User: A phenylalanine sits among the helices of this site on the N-terminal DNA-binding domain of an iron-dependent repressor from Eubacteriales. How does the nanobody meet it?

Target: MLTYAQKKYLFAIYRLGQTGGVISSSDVSRLVGVSKASTVKMTQRLSDEGYILKEPYGKISLTDAGIKASSALFSSCLILCDFLKNRVGIDEKEADEDAVRIVAQVSENTVDKLVRFALGDAVNA

Starting nanobody: QVQLVESGGGPVEAGGSLRLSCAASGRTFRILMLAWFRQAPGKEREFLSVLYKALDEASIADSVKGRFTMSRDPAKITVYLQMNGLKPEDTAVYYCAAQTGGRSLKKDKEDGYDDWGQGTQVTVSS

Folding the sequences together gives this model.
């Protein structure tokens, strides 16, 4: 089960991978806004749990499990951001920030139910 | 934009099986939902199934439940439609479609889907 911190790192790694470039621990540290020591510790934990691979020269890549987990988290963020913006009336910047907070900090069961609610007719049948 | 390419269609005998594939490329990280539709000659497009990317969960239309299943390859943005017990009335062009958000999400309405593949023909002989 992913912790809040693990989700933040997976978000960062997934976003960095979308640019097509090499993902380094330095880039992760900068994007997450934490020390290099914290980044090394967390990336080792994510590697031990099978979400990333540590490669030569400080390169990081997502495993299949890592891609699945981070893609689902990112998709949940997009759904909740759209809901907050278009149904609740939150401005775009705040909606994006709050969607990330919800997905990363709220229990998985609650996020699942919120995503299902935000999808509305798209999932209720 | 997302580009979708269907494959795996063709002729098949009644009672047979086919597995359709839909490969996505482009801005695939933006995909929220991937769906299969079909259109028989002279008919409107019919919703068959949808995969909710955030839930890693599929929903299947009642008309094909028990015969068709939808799945995906987690390492690729590729979804599959496994079709078993095929009947002549399943003859149609099968389409893959994606919703990337920015408007009201709709499970089974074609006007909710932003990107469509070219379609793949399935022909079931009696």
């Amino acid at each position: 089960m992913l912790t809040y911190a693990q989700k933040k790192y997976l978000f960062a790694i997934y976003r960095l991978g979308q640019t097509g470039g090499v993902i380094s621990s330095s880039d992760v540290s900068r994007l997450v806004g934490v020390s290099k020591a914290s980044t090394v510790k967390m990336t080792q934990r994510l590697s031990d749990e099978g979400y990333i691979l540590k490669e030569p020269y400080g390169k990081i890549s997502l495993t299949d499990a890592g891609i699945k987990a981070s893609s689902a988290l990112f998709s949940s963020c997009l759904i909740l951001c759209d809901f907050l913006k278009n149904r609740v009336g939150i401005d775009e910047k705040e909606a994006d920030e709050d969607a990330v907070r919800i997905v990363a900090q709220v229990s998985e069961n609650t996020v699942d139910k919120l995503v299902r609610f935000a999808l509305g007719d798209a999932v209720n049948a | 934009q997302v580009q979708l390419v269907e494959s795996g269609g063709g002729p098949v005998e009644a009672g047979g099986s086919l597995r359709l594939s839909c490969a996505a490329s482009g801005r695939t990280f933006r995909i929220l939902m991937l769906a299969w539709f079909r259109q028989a000659p002279g008919k409107e497009r019919e919703f068959l199934s949808v995969l909710y990317k955030a839930l890693d969960e599929a929903s299947i239309a009642d008309s094909v439940k028990g015969r068709f299943t939808m799945s995906r390859d987690p390492a690729k943005i590729t979804v599959y439609l496994q079709m078993n017990g095929l009947k002549p009335e399943d003859t149609a062009v099968y389409y893959c479609a994606a919703q990337t958000g920015g408007r009201s999400l709709k499970k089974d309405k074609e006007d909710g889907y932003d990107d469509w593949g070219q379609g793949t023909q399935v022909t079931v002989s009696s």

Expert: That is target F74, which binder F29 touches along with target Y14 and Q18. CDR2 lies against target S71, S75, S76, V115, R116, A122 and V123, and CDR3 also reaches A122. Numbering is sequential, not by an antibody scheme. All structures and binding effects here come from computation, not measurement.

User: Taking the best design so far as the reference, what does binder G101→P do?

Expert: Predicted binding is improved. This CDR3 glycine has no steady contact, whereas proline rests against target L78 and may also stiffen the loop. Elsewhere, the backbone of binder A54 gains a hydrogen bond to target S75, and binder F29 loses target Y14. This design becomes the reference.

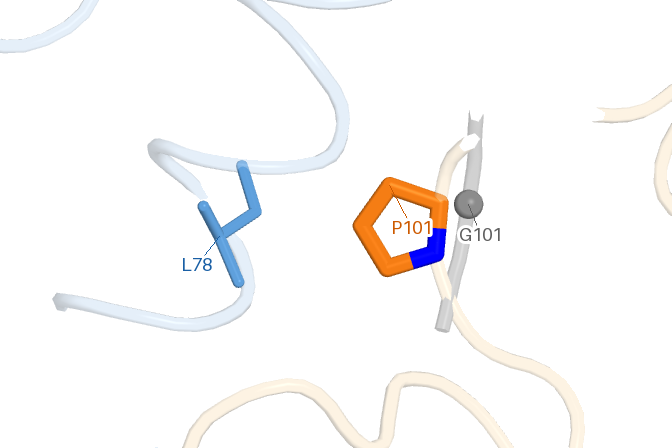
G101→P beside target L78, with the old side chain gray, the new one orange and the target blue. Here and below, any dashes link polar atoms that lie close in one sampled model; only those that persist from model to model count as bonds in the text.

User: And L55→I in CDR2?

Expert: It ranks far lower. Both side chains touch target V115 and R116, but other contacts disappear: binder M33 with target A122, binder A54 with target S76, and binder D56's salt bridge with target K68. Branching nearer the backbone may unsettle the loop.

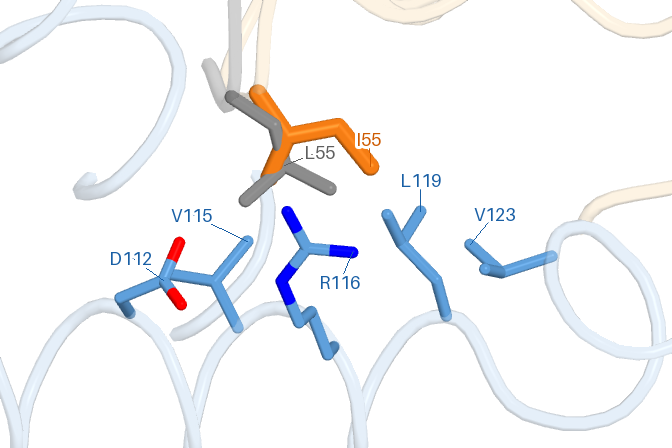
L55→I with target V115, R116 and L119.

User: What about K107→M in CDR3?

Expert: The design is predicted to bind much worse. Lysine lies against target A122 and A125, while methionine yields no reliable pose. A similar length without the charged tip seems insufficient.

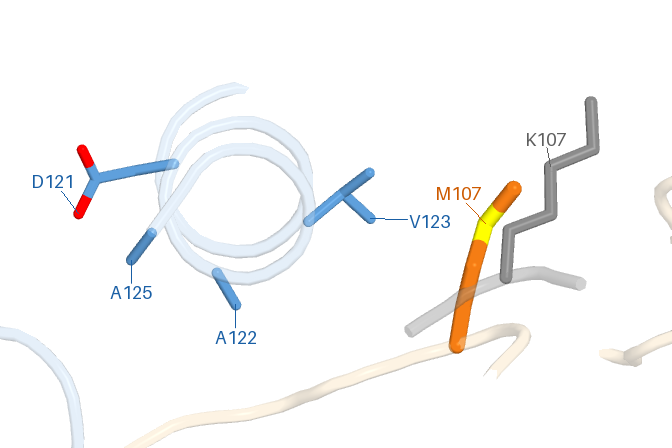
K107→M near target A122 and A125.

User: How does Y52→E fare?

Expert: It is far inferior by the score. This CDR2 tyrosine covers target A122 and V123 and hydrogen-bonds to the A122 backbone. Glutamate leaves the docking uncertain, plausibly because a shorter, charged side chain suits this nonpolar patch poorly.

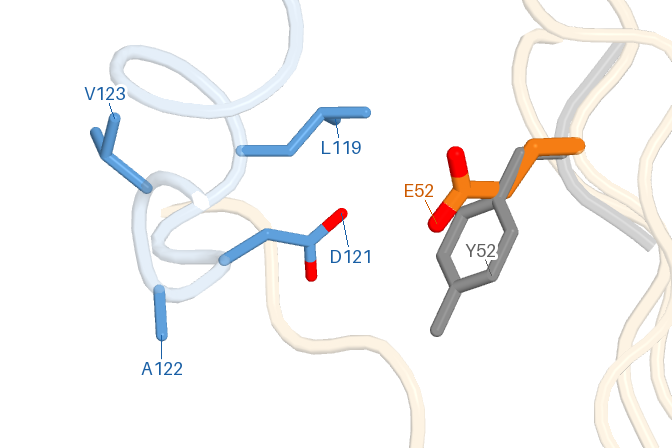
Y52→E near target A122 and V123.

User: What happens with F29→H in CDR1?

Expert: Predicted binding is essentially unchanged. Histidine keeps phenylalanine's contacts with target Q18 and F74, reaches Y14 and hydrogen-bonds to Q18. These additions bring no clear gain, so the reference keeps F29.

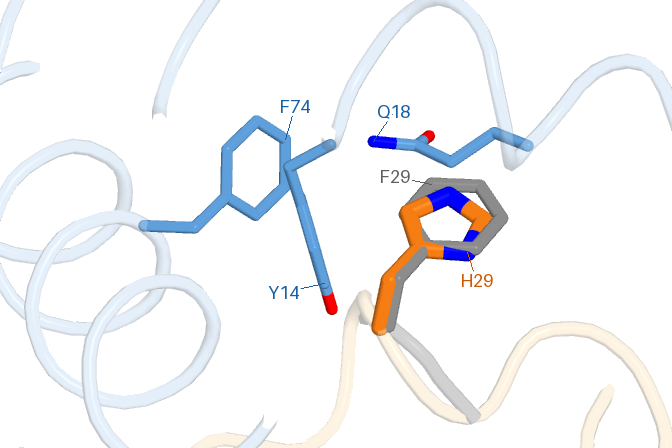
F29→H with target Y14, Q18 and F74.

User: And E57→L in CDR2?

Expert: It ranks about level. Glutamate's salt bridge with target R116 gives way to leucine contacts with target R116, L119 and N124. The nanobody also docks differently, so the salt bridge's own value is unclear. E57 stays.

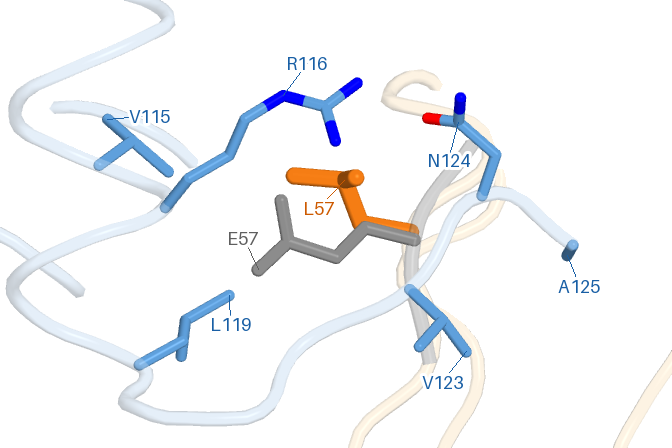
E57→L with target R116, L119 and N124, the old binder laid onto the new pose.

User: What does A54→Y do?

Expert: This replacement is predicted to impair binding severely. The CDR2 alanine sits against target S75 and S76, its backbone hydrogen-bonded to S75. Tyrosine gives no dependable pose, probably for lack of room so near the helix.

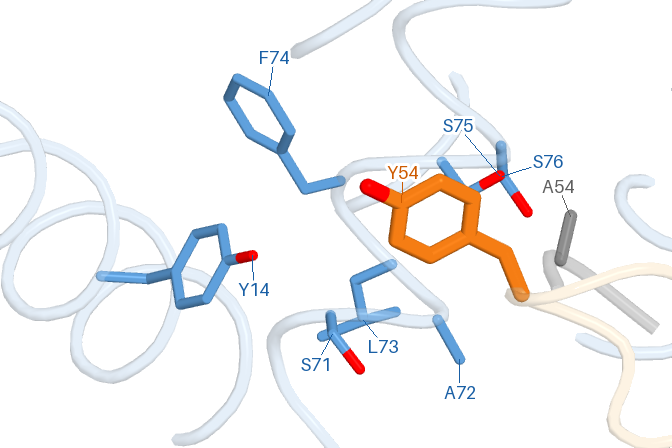
A54→Y near target S75 and S76, the variant laid onto the earlier design's pose.

User: How about Y52→F?

Expert: It ranks lower. Without the hydroxyl, the hydrogen bond to target A122 goes, and the ring touches target L119 and V123. Binder F29 regains target Y14, but binder M33 loses A122, and the bonds from binder A54 to target S75 and binder D56 to target K68 vanish. The hydroxyl may help seat the loop.

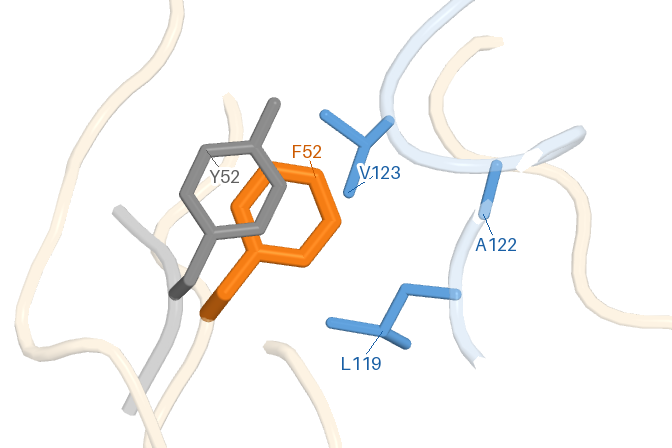
Y52→F with target L119, A122 and V123.

User: And L105→R in CDR3?

Expert: Predicted binding is sharply reduced. Leucine only grazes target L119 and A122, yet arginine leaves no trustworthy pose. Such light contacts do not explain the loss; leucine may support the loop's shape.

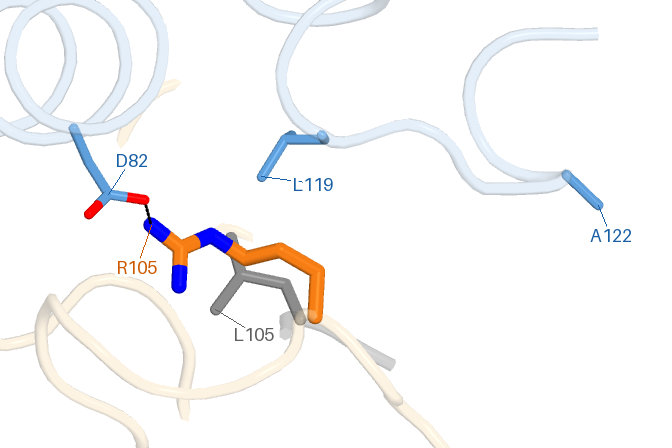
L105→R near target D82, L119 and A122.

User: What about F29→S?

Expert: The design is superior by the score and becomes the reference. Where phenylalanine touches target Q18 and F74, serine touches Y14 and F74 and hydrogen-bonds to Q18. Histidine makes that bond without a gain, so serine's small size may be what helps.

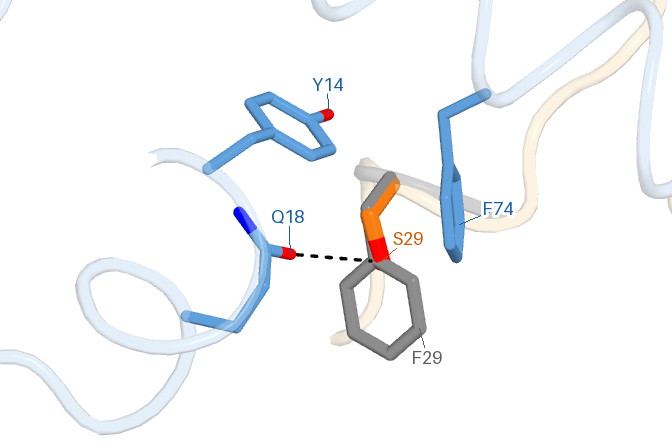
F29→S with target Y14, Q18 and F74.

User: How does L105→F compare?

Expert: It ranks much lower. The pose changes, and phenylalanine meets target L78 instead of brushing L119 and A122. With arginine also faring badly, this position seems intolerant of larger side chains, whether charged or nonpolar.

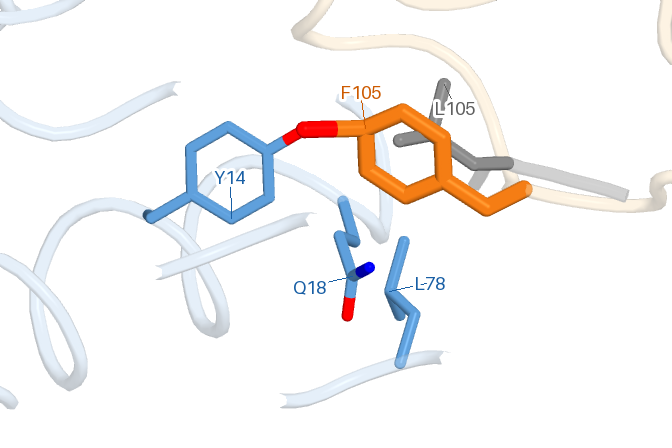
L105→F with target Y14, Q18 and L78, the old binder laid onto the new pose.

User: And Y52→W?

Expert: It is predicted to bind worse. Like tyrosine, tryptophan covers target A122 and V123 and hydrogen-bonds to the A122 backbone, so the contacts leave the drop unexplained. A ring and a donor are evidently not enough, and exact shape may matter.

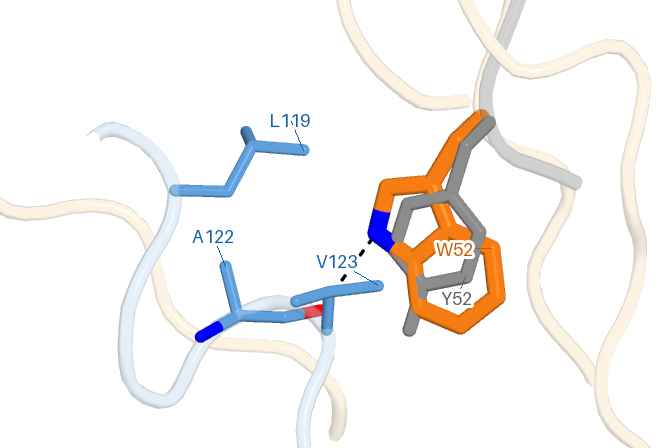
Y52→W with target L119, A122 and V123.

User: What does D56→N do in CDR2?

Expert: Predicted binding holds about steady. The salt bridge with target K68 becomes a simple contact, while binder L55 loses target V115 and binder A75 loses target D64. The charge appears dispensable, though the reference retains D56.

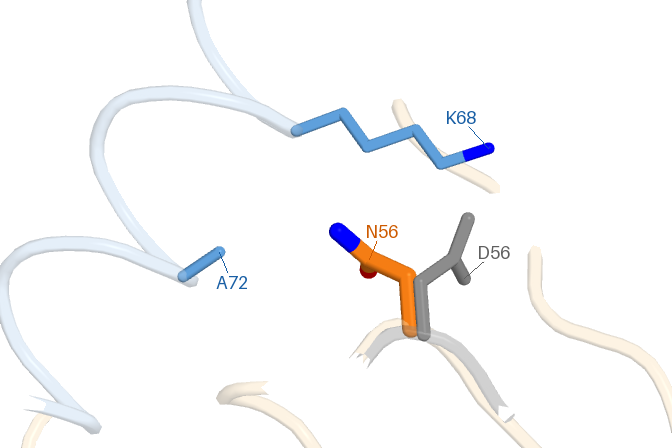
D56→N with target K68 and A72.

User: How about K53→I, also in CDR2?

Expert: This replacement is predicted to improve binding, and it joins the reference. Lysine here touches only target S75, whereas isoleucine lies against both S71 and S75, although binder A75 loses target D64. A compact, uncharged side chain may fit these small helix residues more snugly.

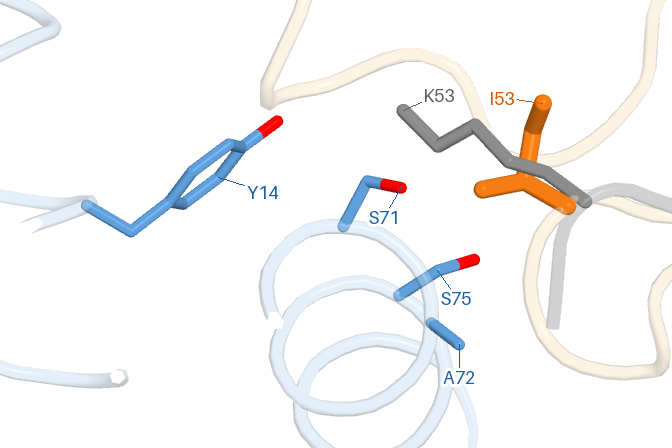
K53→I with target S71, A72 and S75.

User: And A54→E?

Expert: The design is far inferior by the score. Alanine sits on target S75 and S76, but glutamate meets K68, S71 and A72 in a different pose. As with tyrosine, crowding is a likely cause.

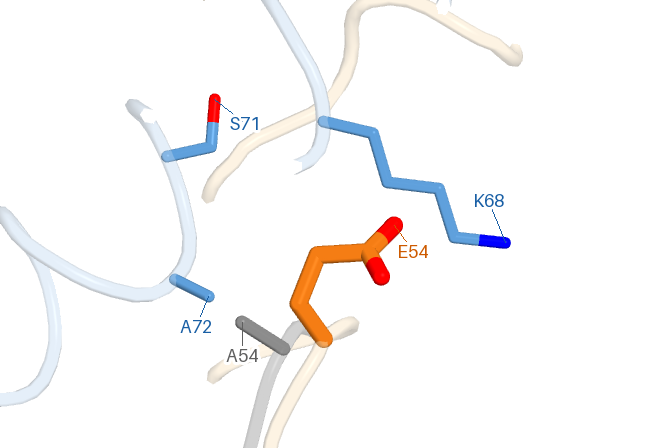
A54→E with target K68, S71 and A72, the old binder laid onto the new pose.

User: Which design is best overall?

Expert: The one combining G101→P, F29→S and K53→I. It ranks far higher than the start, and its interface is predicted with confidence.

Final nanobody: QVQLVESGGGPVEAGGSLRLSCAASGRTSRILMLAWFRQAPGKEREFLSVLYIALDEASIADSVKGRFTMSRDPAKITVYLQMNGLKPEDTAVYYCAAQTPGRSLKKDKEDGYDDWGQGTQVTVSS

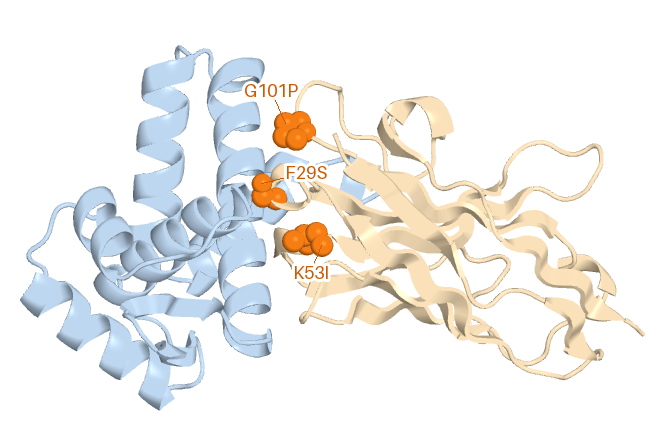
The whole final complex, target pale blue and binder pale orange, with side chains that differ from the start as orange spheres.

User: So what does this target want from a binder?

Expert: The predictions favor a close fit along the helix bearing target S71, S75 and L78: isoleucine at binder 53, a small alanine at 54 and proline at 101. Beside target Y14, Q18 and F74, they favor a small hydrogen-bonding serine at binder 29.

Around target V115 to A125, they favor binder Y52 bonded to the A122 backbone, leucine at 55 and 105, and lysine at 107. Binder D56 and E57 pair with target K68 and R116, but either charge can go with little predicted change.

They argue against enlarging binder 54 or 105, branching 55 near the backbone, removing the charge at 107, and exchanging Y52 even for another aromatic residue.